Scientist: The target is a lipoyl-binding domain-containing protein from Actinomycetota: MAIDITVPDISGEPAEVYLSEWLVGVGDEVAEGASIAVIEADKAQVEIITPSAGRVVTLHAQPDDQIRVGQVIAVLESP

The starting minibinder is: QRSSKYPLLRVRVDLDPEDDEETIQKGINILKNAAKLLEKQGIKPVLINLDEEDPKKYDVTPENVEKIVREMLKSGKKGALELRHSRPPAQ

Folding the sequences together gives this model.
């Protein structure tokens, strides 16, 4: 079962959103509640935290890429 | 089939009482929206000022977070404000 990780709408308004860093890599197994990425949205730094345990299958952005609200930036696979 | 879930969030905003009002309000709006996202998932938000010498968790809602933040700023201190879930430690 694949789990899409999407960019959340923090500001309620369009703003430039950038991926700051990945905290995980492809192939990593992560627990529920693990931090997987840091993004920058306007005045905010946001840690993206997985709601489920899984394995990282795909990362769709690189650090410093501009990303958009609703964009799928990672895919996890649960056992 | 693919499943899309809202991620859990830890949001940090730096606010300075000497910033202009537009800048301060924008940071407050970010915190309000983060609280709304957590509440939609059934998660109770908390706010922490990480710059306090002995930080404590403030229970917040989207409706009261602005008042709490503005009271912190009236003290004249900068706030590295973190909004996140109030998850108890795992046992």
């Amino acid at each position: 079962m694949a789990i899409d990780i999407t960019v959340p709408d923090i500001s309620g308004e369009p703003a430039e959103v950038y991926l700051s860093e990945w905290l995980v890599g492809v192939g990593d197994e992560v627990a529920e509640g693990a931090s997987i990425a840091v993004i920058e949205a306007d005045k905010a730094q946001v840690e993206i935290i997985t709601p489920s345990a899984g394995r990282v299958v795909t990362l769709h952005a690189q650090p410093d890429d501009q990303i958009r609200v609703g964009q799928v930036i990672a895919v996890l696979e649960s056992p | 089939q693919r499943s899309s879930k809202y991620p859990l969030l830890r949001v940090r905003v730096d606010l300075d009482p000497e910033d202009d009002e537009e800048t301060i309000q924008k940071g407050i709006n970010i915190l309000k929206n983060a609280a709304k996202l957590l509440e939609k998932q059934g998660i109770k938000p908390v706010l922490i000022n990480l710059d306090e010498e002995d930080p404590k968790k403030y229970d917040v809602t989207p409706e009261n977070v602005e008042k709490i933040v503005r009271e912190m700023l009236k003290s004249g201190k900068k706030g590295a404000l973190e909004l996140r879930h109030s998850r108890p430690p795992a046992q």

Colleague: Nothing here has been made or assayed, so all structures and binding effects are predictions.

Scientist: What happens when the binder's first strand takes Leu8 to Ala, Arg10 to Lys and Arg12 to Glu?

Colleague: Their backbones hydrogen-bond to target Ile49, Glu47 and Gln45, respectively. Leu8 and Arg10 also rest against Ile49, and Arg10 forms a salt bridge with Glu47. This candidate is predicted to bind worse. The hydrogen bonds and bridge survive, but both side chains leave Ile49, probably exposing its hydrophobic surface.

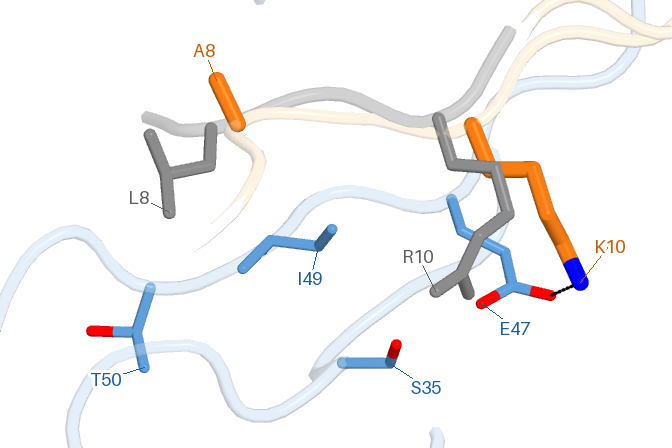
Arg10 to Lys and Leu8 to Ala near target Glu47 and Ile49, with old side chains gray, new ones orange and target residues blue. These views use one predicted model apiece and draw its polar contacts as dashes; the discussion ignores those that don't recur across predictions.

Scientist: And Val13 to Gln, Asp14 to Pro and Leu37 to Val?

Colleague: On the strand, Val13 contacts target Lys43 and Ala44, while Asp14 grazes Lys43. Leu37, in the first helix, meets target Ile10. Predicted affinity is higher, making this the parent sequence. Gln13 makes little contact, but Pro14 settles against Lys43, binder Asp19 gains a salt bridge to that lysine, and Val37 shifts to target Pro8 and Asp9. Better engagement of Lys43 may explain the gain.

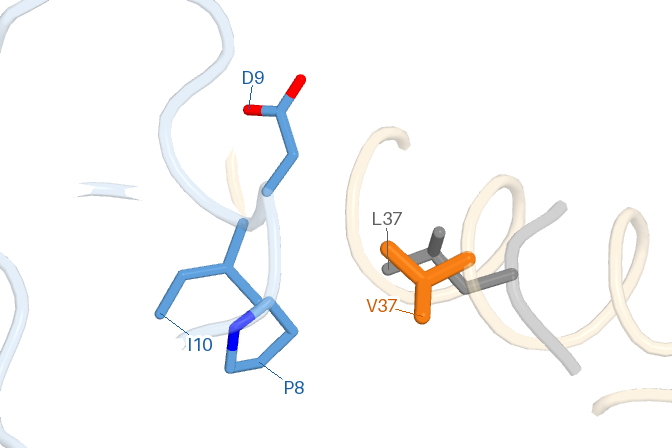
Leu37 to Val beside target Pro8, Asp9 and Ile10.

Scientist: How about Pro7 to Phe, Pro14 to Gln and Asn29 to Tyr?

Colleague: Pro7, just before the strand, touches target Ile48, Pro14 touches target Lys43, and helical Asn29 skims target Ile10. The modelled interaction gets much weaker. Phe7 adds target Pro8 and Tyr29 brushes target Ser11, but binder positions 14, 19 and 23 all release Lys43, a plausible cause.

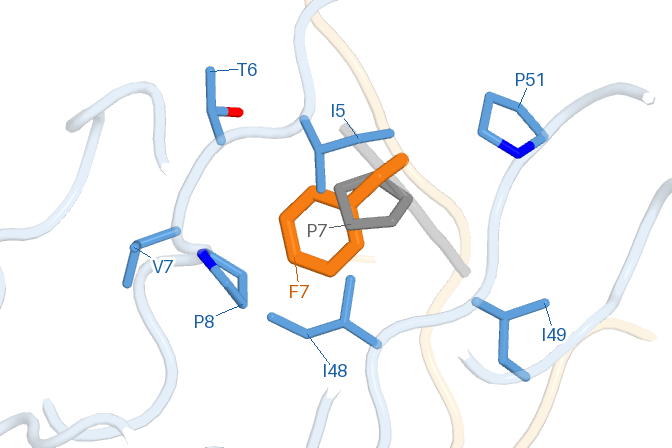
Pro7 to Phe near target Pro8 and Ile48.

Scientist: What about Asp51 to Ala?

Colleague: This binder loop residue has no consistent contact with the target. The edit is expected to enhance affinity and joins the parent sequence. Ala51 makes no contact either, though binder Arg12 gains a salt bridge to target Glu47. Any benefit is presumably indirect.

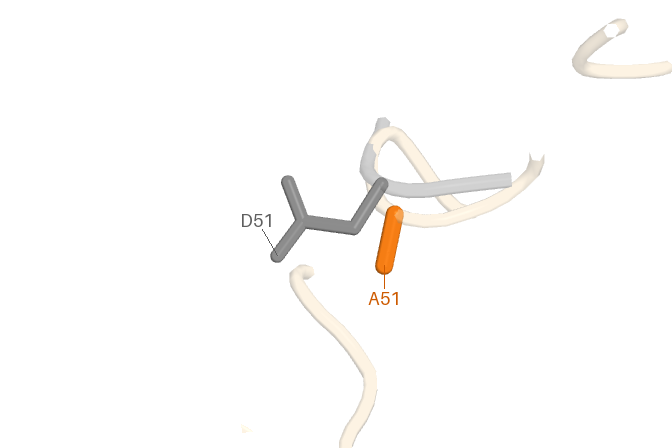
Asp51 to Ala, with no target residue close enough to show.

Scientist: Suppose we take Pro14 to Asn, Thr23 to Ala and Ala80 to Lys?

Colleague: Pro14 and helical Thr23 both touch target Lys43, while Ala80, in the third strand, makes no lasting contact. Predicted affinity is lower. None of the replacements engages the target, again suggesting that the contacts around Lys43 matter.

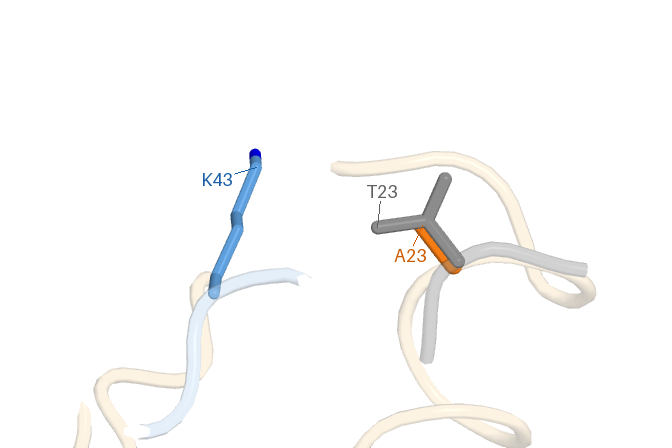
Thr23 to Ala near target Lys43.

Scientist: And Leu8 to Ser, Asn33 to Tyr and His85 to Phe?

Colleague: Leu8 lies against target Ile49, which third-strand His85 grazes. Helical Asn33 hydrogen-bonds to the backbone of target Ile10 and Ser11. The candidate is predicted to bind far worse, with no reliable placement on the target. Losing both a hydrophobic contact and a small hydrogen-bonding amide could be responsible.

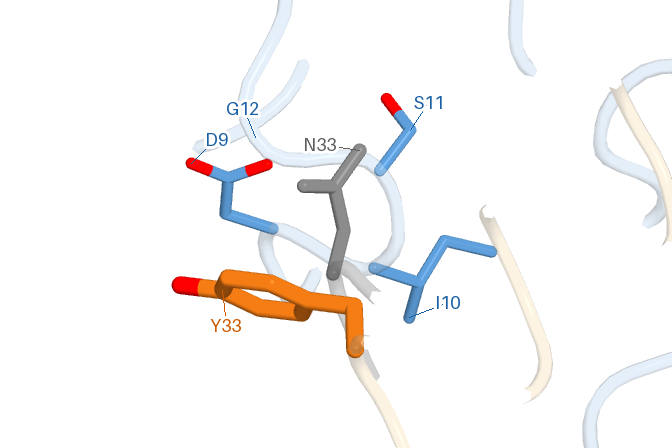
Asn33 to Tyr beside target Asp9, Ile10, Ser11 and Gly12.

Scientist: What do Pro7 to Arg, Gln13 to Trp and Asn33 to His do?

Colleague: Pro7 meets target Ile48, Gln13 skims target Lys43 and Ala44, and Asn33 holds the target's Ile10–Ser11 backbone. These edits are expected to reduce affinity sharply. Trp13 makes fuller contact and His33 bonds to target Asp9 instead, but Arg7 disengages and binder Thr23, Ile30 and Val37 lose contacts. The bulkier residues may displace the helix.

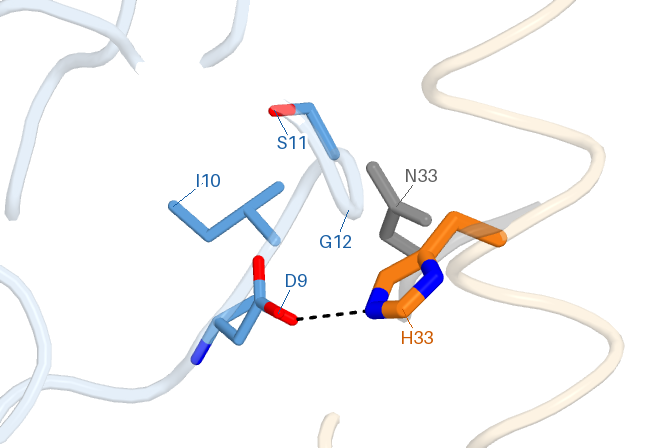
Asn33 to His alongside the target loop from Asp9 to Gly12.

Scientist: How do Leu8 to His and Ile30 to Ala fare?

Colleague: Leu8 covers target Ile49, and helical Ile30 sits against target Ala41 and Ala44. The pair is predicted to be very damaging. His8 keeps Ile49 and adds target Pro51, but Ala30 leaves both alanines, and binder Pro14 and Asp19 release target Lys43. The helix probably needs that hydrophobic bulk.

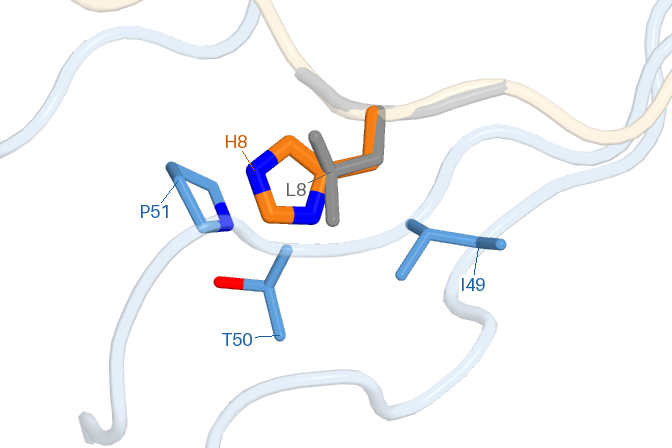
Leu8 to His near target Ile49 and Pro51.

Scientist: And Pro7 to Glu, Arg10 to Ala and Ala34 to Ile?

Colleague: Pro7 touches target Ile48, Arg10 engages target Glu47 and Ile49, and helical Ala34 grazes target Ile10. Predicted affinity is much lower. Ile34 contacts Ile10 more fully, but Ala10 keeps only its backbone bond, and Glu7 takes over Ile49 from binder Leu8. The strand pairing appears to slip.

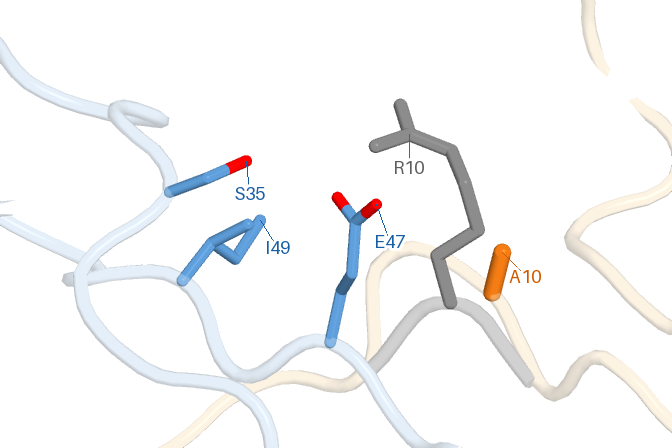
Arg10 to Ala opposite target Glu47 and Ile49.

Scientist: What about Leu9 to Ile alone?

Colleague: From the binder's strand, Leu9 touches target Pro8. The edit is predicted to be tolerated, with no clear gain, so the parent sequence stays. Ile9 keeps Pro8 and adds target Val46, while binder Arg12 loses its salt bridge. Similar hydrophobic side chains seem interchangeable here.

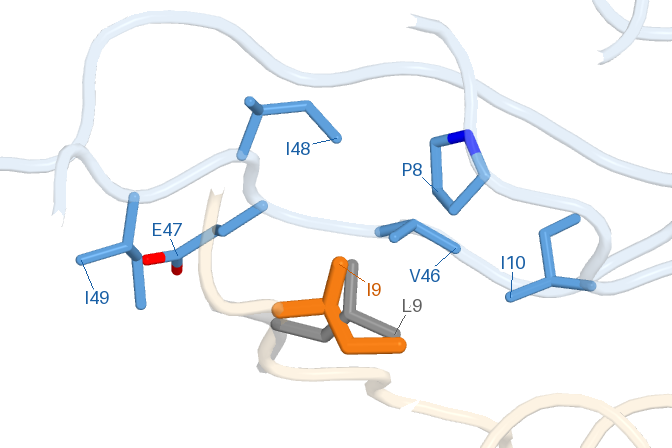
Leu9 to Ile near target Pro8 and Val46.

Scientist: And Val11 to Ile?

Colleague: Val11, further along that strand, rests against target Val46. The modelled interaction gets weaker. Ile11 keeps the contact, and Arg12's bridge disappears, but that also happened harmlessly in the previous candidate. The contacts don't explain the drop; perhaps space is tight.

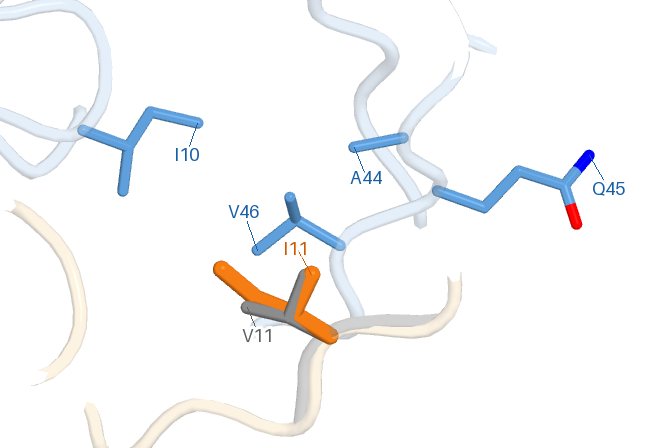
Val11 to Ile beside target Val46.

Scientist: Does Leu8 to Ile change anything?

Colleague: Leu8 meets target Ile49 through both backbone and side chain. Predicted affinity is about the same. Ile8 preserves both interactions and reaches target Pro51, while the binder's N-terminal tail gains contacts and Arg12's bridge goes. Either isomer apparently covers Ile49 adequately.

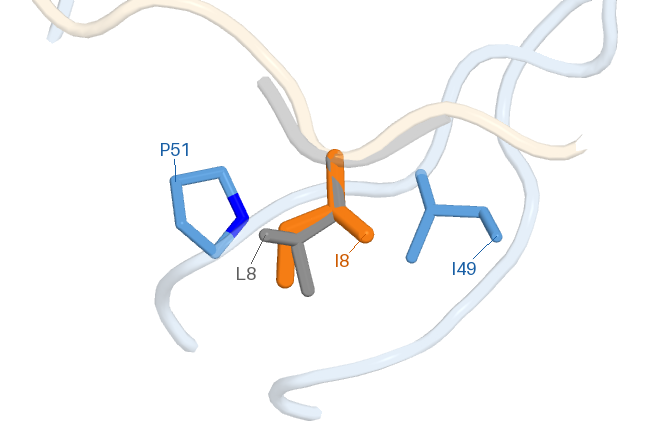
Leu8 to Ile near target Ile49 and Pro51.

Scientist: How about Leu9 to Asn, Lys26 to His and Ala34 to Lys?

Colleague: Leu9 touches target Pro8. On the helix, Lys26 contacts target Asp42 and Ala34 skims target Ile10. This candidate is predicted to bind much worse, and its position on the target is uncertain. Placing an amide and a charge beside hydrophobic residues may be costly.

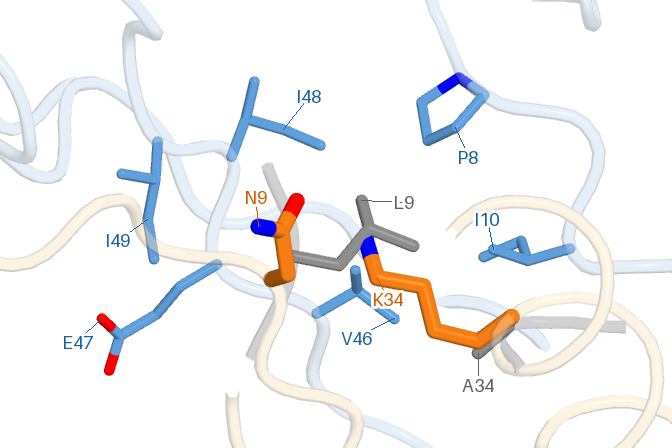
Leu9 to Asn and Ala34 to Lys, overlaid on the parent sequence's pose near target Pro8, Ile10 and Val46.

Scientist: And Thr23 to Leu?

Colleague: Thr23 lies against target Lys43. The edit is expected to reduce affinity. Leu23 loses that contact, and binder Arg12 loses its bridge. Since alanine also failed to touch Lys43, threonine's particular shape or polarity may suit this spot.

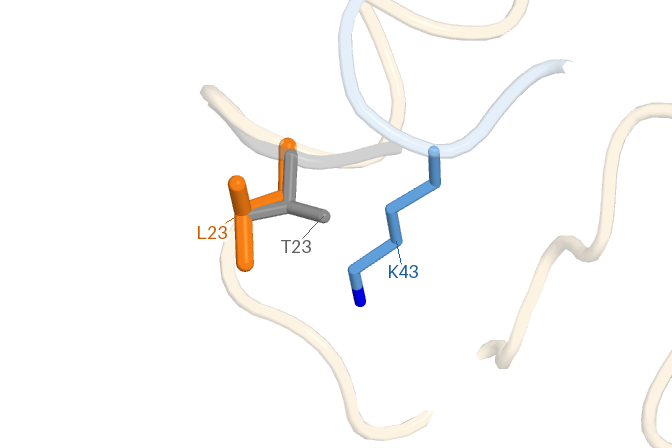
Thr23 to Leu near target Lys43.

Scientist: What does Leu8 to Phe do?

Colleague: It replaces the leucine covering target Ile49. The modelled interaction is essentially unchanged. Phe8 keeps the backbone bond, spans target Ile49 and Pro51, and binder Leu9 reaches target Val46. There seems to be room for a ring, but no reward.

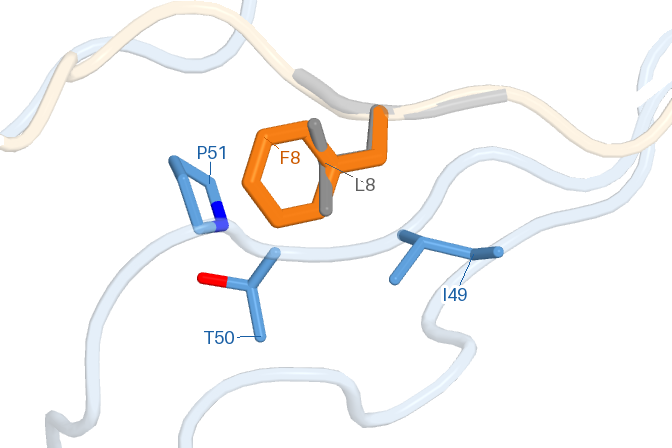
Leu8 to Phe near target Ile49 and Pro51.

Scientist: And Arg10 to Thr, Arg12 to Asn and Val37 to Met?

Colleague: Both arginines bridge to target Glu47, Arg10 also touches target Ile49, and Val37 meets target Pro8 and Asp9. Predicted affinity is lower. Met37 adds target Ile10 and the backbone bonds persist, but both bridges and the Ile49 contact vanish, and binder Lys26 and Ile30 lose contacts. Leaving Glu47 without a positive partner probably contributes.

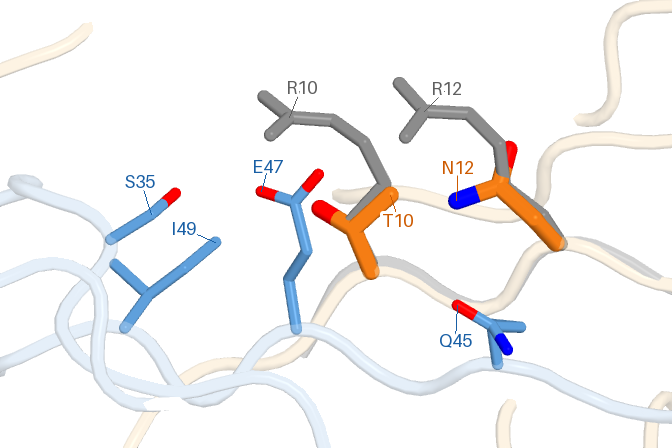
Arg10 to Thr and Arg12 to Asn opposite target Gln45, Glu47 and Ile49.

Scientist: What about Leu8 to His, Leu9 to Phe and Arg12 to Val?

Colleague: These strand side chains engage target Ile49, Pro8 and Glu47, respectively. The combination is predicted to be damaging. Phe9 adds target Ile10 and Val46, but His8's side chain trades Ile49 for target Pro51, Val12 cannot form a bridge, and binder Pro7 leaves target Ile48. The losses apparently outweigh the gains.

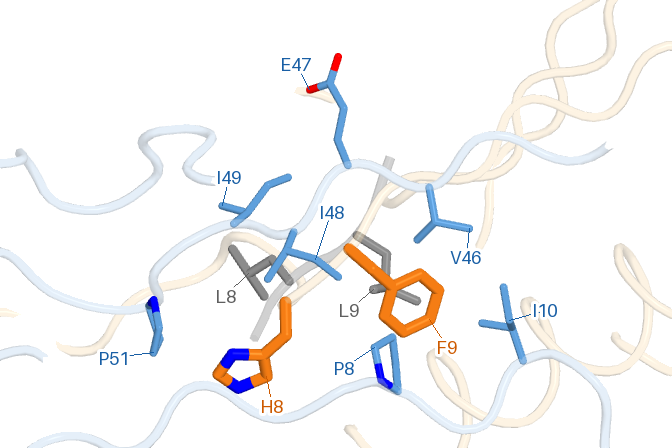
Leu9 to Phe and Leu8 to His near target Pro8, Ile10, Val46, Ile49 and Pro51.

Scientist: And Asp19 to Glu?

Colleague: Asp19 forms a salt bridge from a binder loop to target Lys43. The edit is predicted to be neutral. Glu19 keeps the bridge, so charge probably matters more than length.

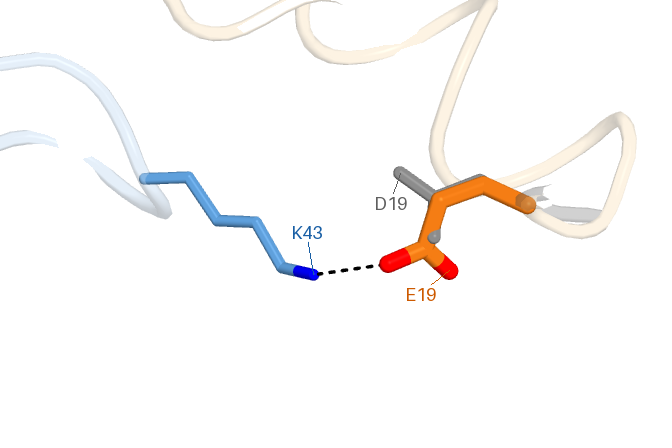
Asp19 to Glu near target Lys43.

Scientist: How do Leu9 to Pro and Ala34 to Ser fare?

Colleague: Leu9 touches target Pro8, and Ala34 grazes target Ile10. This candidate is predicted to bind better and becomes the parent sequence. Pro9 now meets Ile10, Ser34 still only skims it, and binder Pro7 gains target Ile5, although Asn33 loses one hydrogen bond and Val37 leaves Pro8. Proline may stiffen the strand in a useful shape, but neither edit can be credited alone.

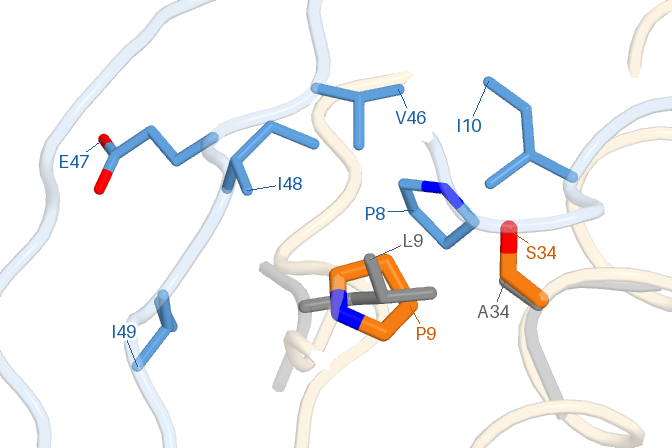
Leu9 to Pro and Ala34 to Ser near target Pro8, Ile10 and Val46.

Scientist: Which design is best overall?

Colleague: That one, which carries Leu9 to Pro, Val13 to Gln, Asp14 to Pro, Ala34 to Ser, Leu37 to Val and Asp51 to Ala. It is predicted to bind far better than the start, with a confidently modelled interface: QRSSKYPLPRVRQPLDPEDDEETIQKGINILKNSAKVLEKQGIKPVLINLAEEDPKKYDVTPENVEKIVREMLKSGKKGALELRHSRPPAQ

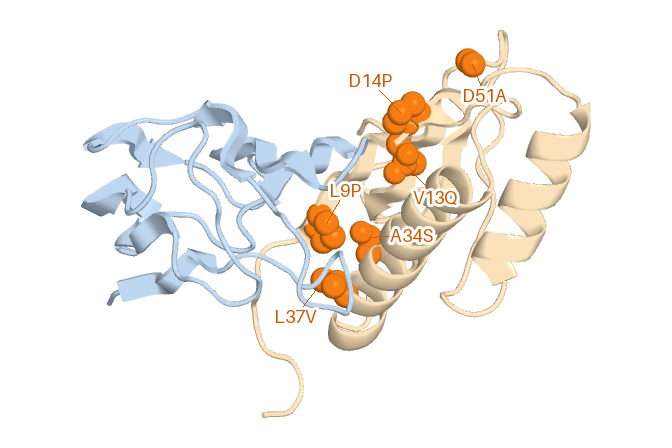
The whole final complex, with the target pale blue, the binder pale orange and changed side chains as orange spheres.

Scientist: So what does this target want from a binder?

Colleague: The predictions favor a strand whose positions 8, 10 and 12 hydrogen-bond to target Ile49, Glu47 and Gln45. They favor Leu, Ile or Phe at 8, arginines at 10 and 12 for Glu47, valine at 11 against target Val46, and prolines at 7 and 9 for nearby isoleucines. Around target Lys43, they favor Pro14, an acid at 19 and Thr23. On the helix, they favor hydrophobic Ile30 against target Ala41 and Ala44, Asn33 bonding to the target's Ser11 backbone, and small residues at 34 and 37.

The clearest edits to avoid are Val11 to Ile and Thr23 to Leu, each predicted to weaken binding alone. Small or polar residues at 8, rings at 33 and removing the arginines also look unfavorable, though that evidence comes from combined edits.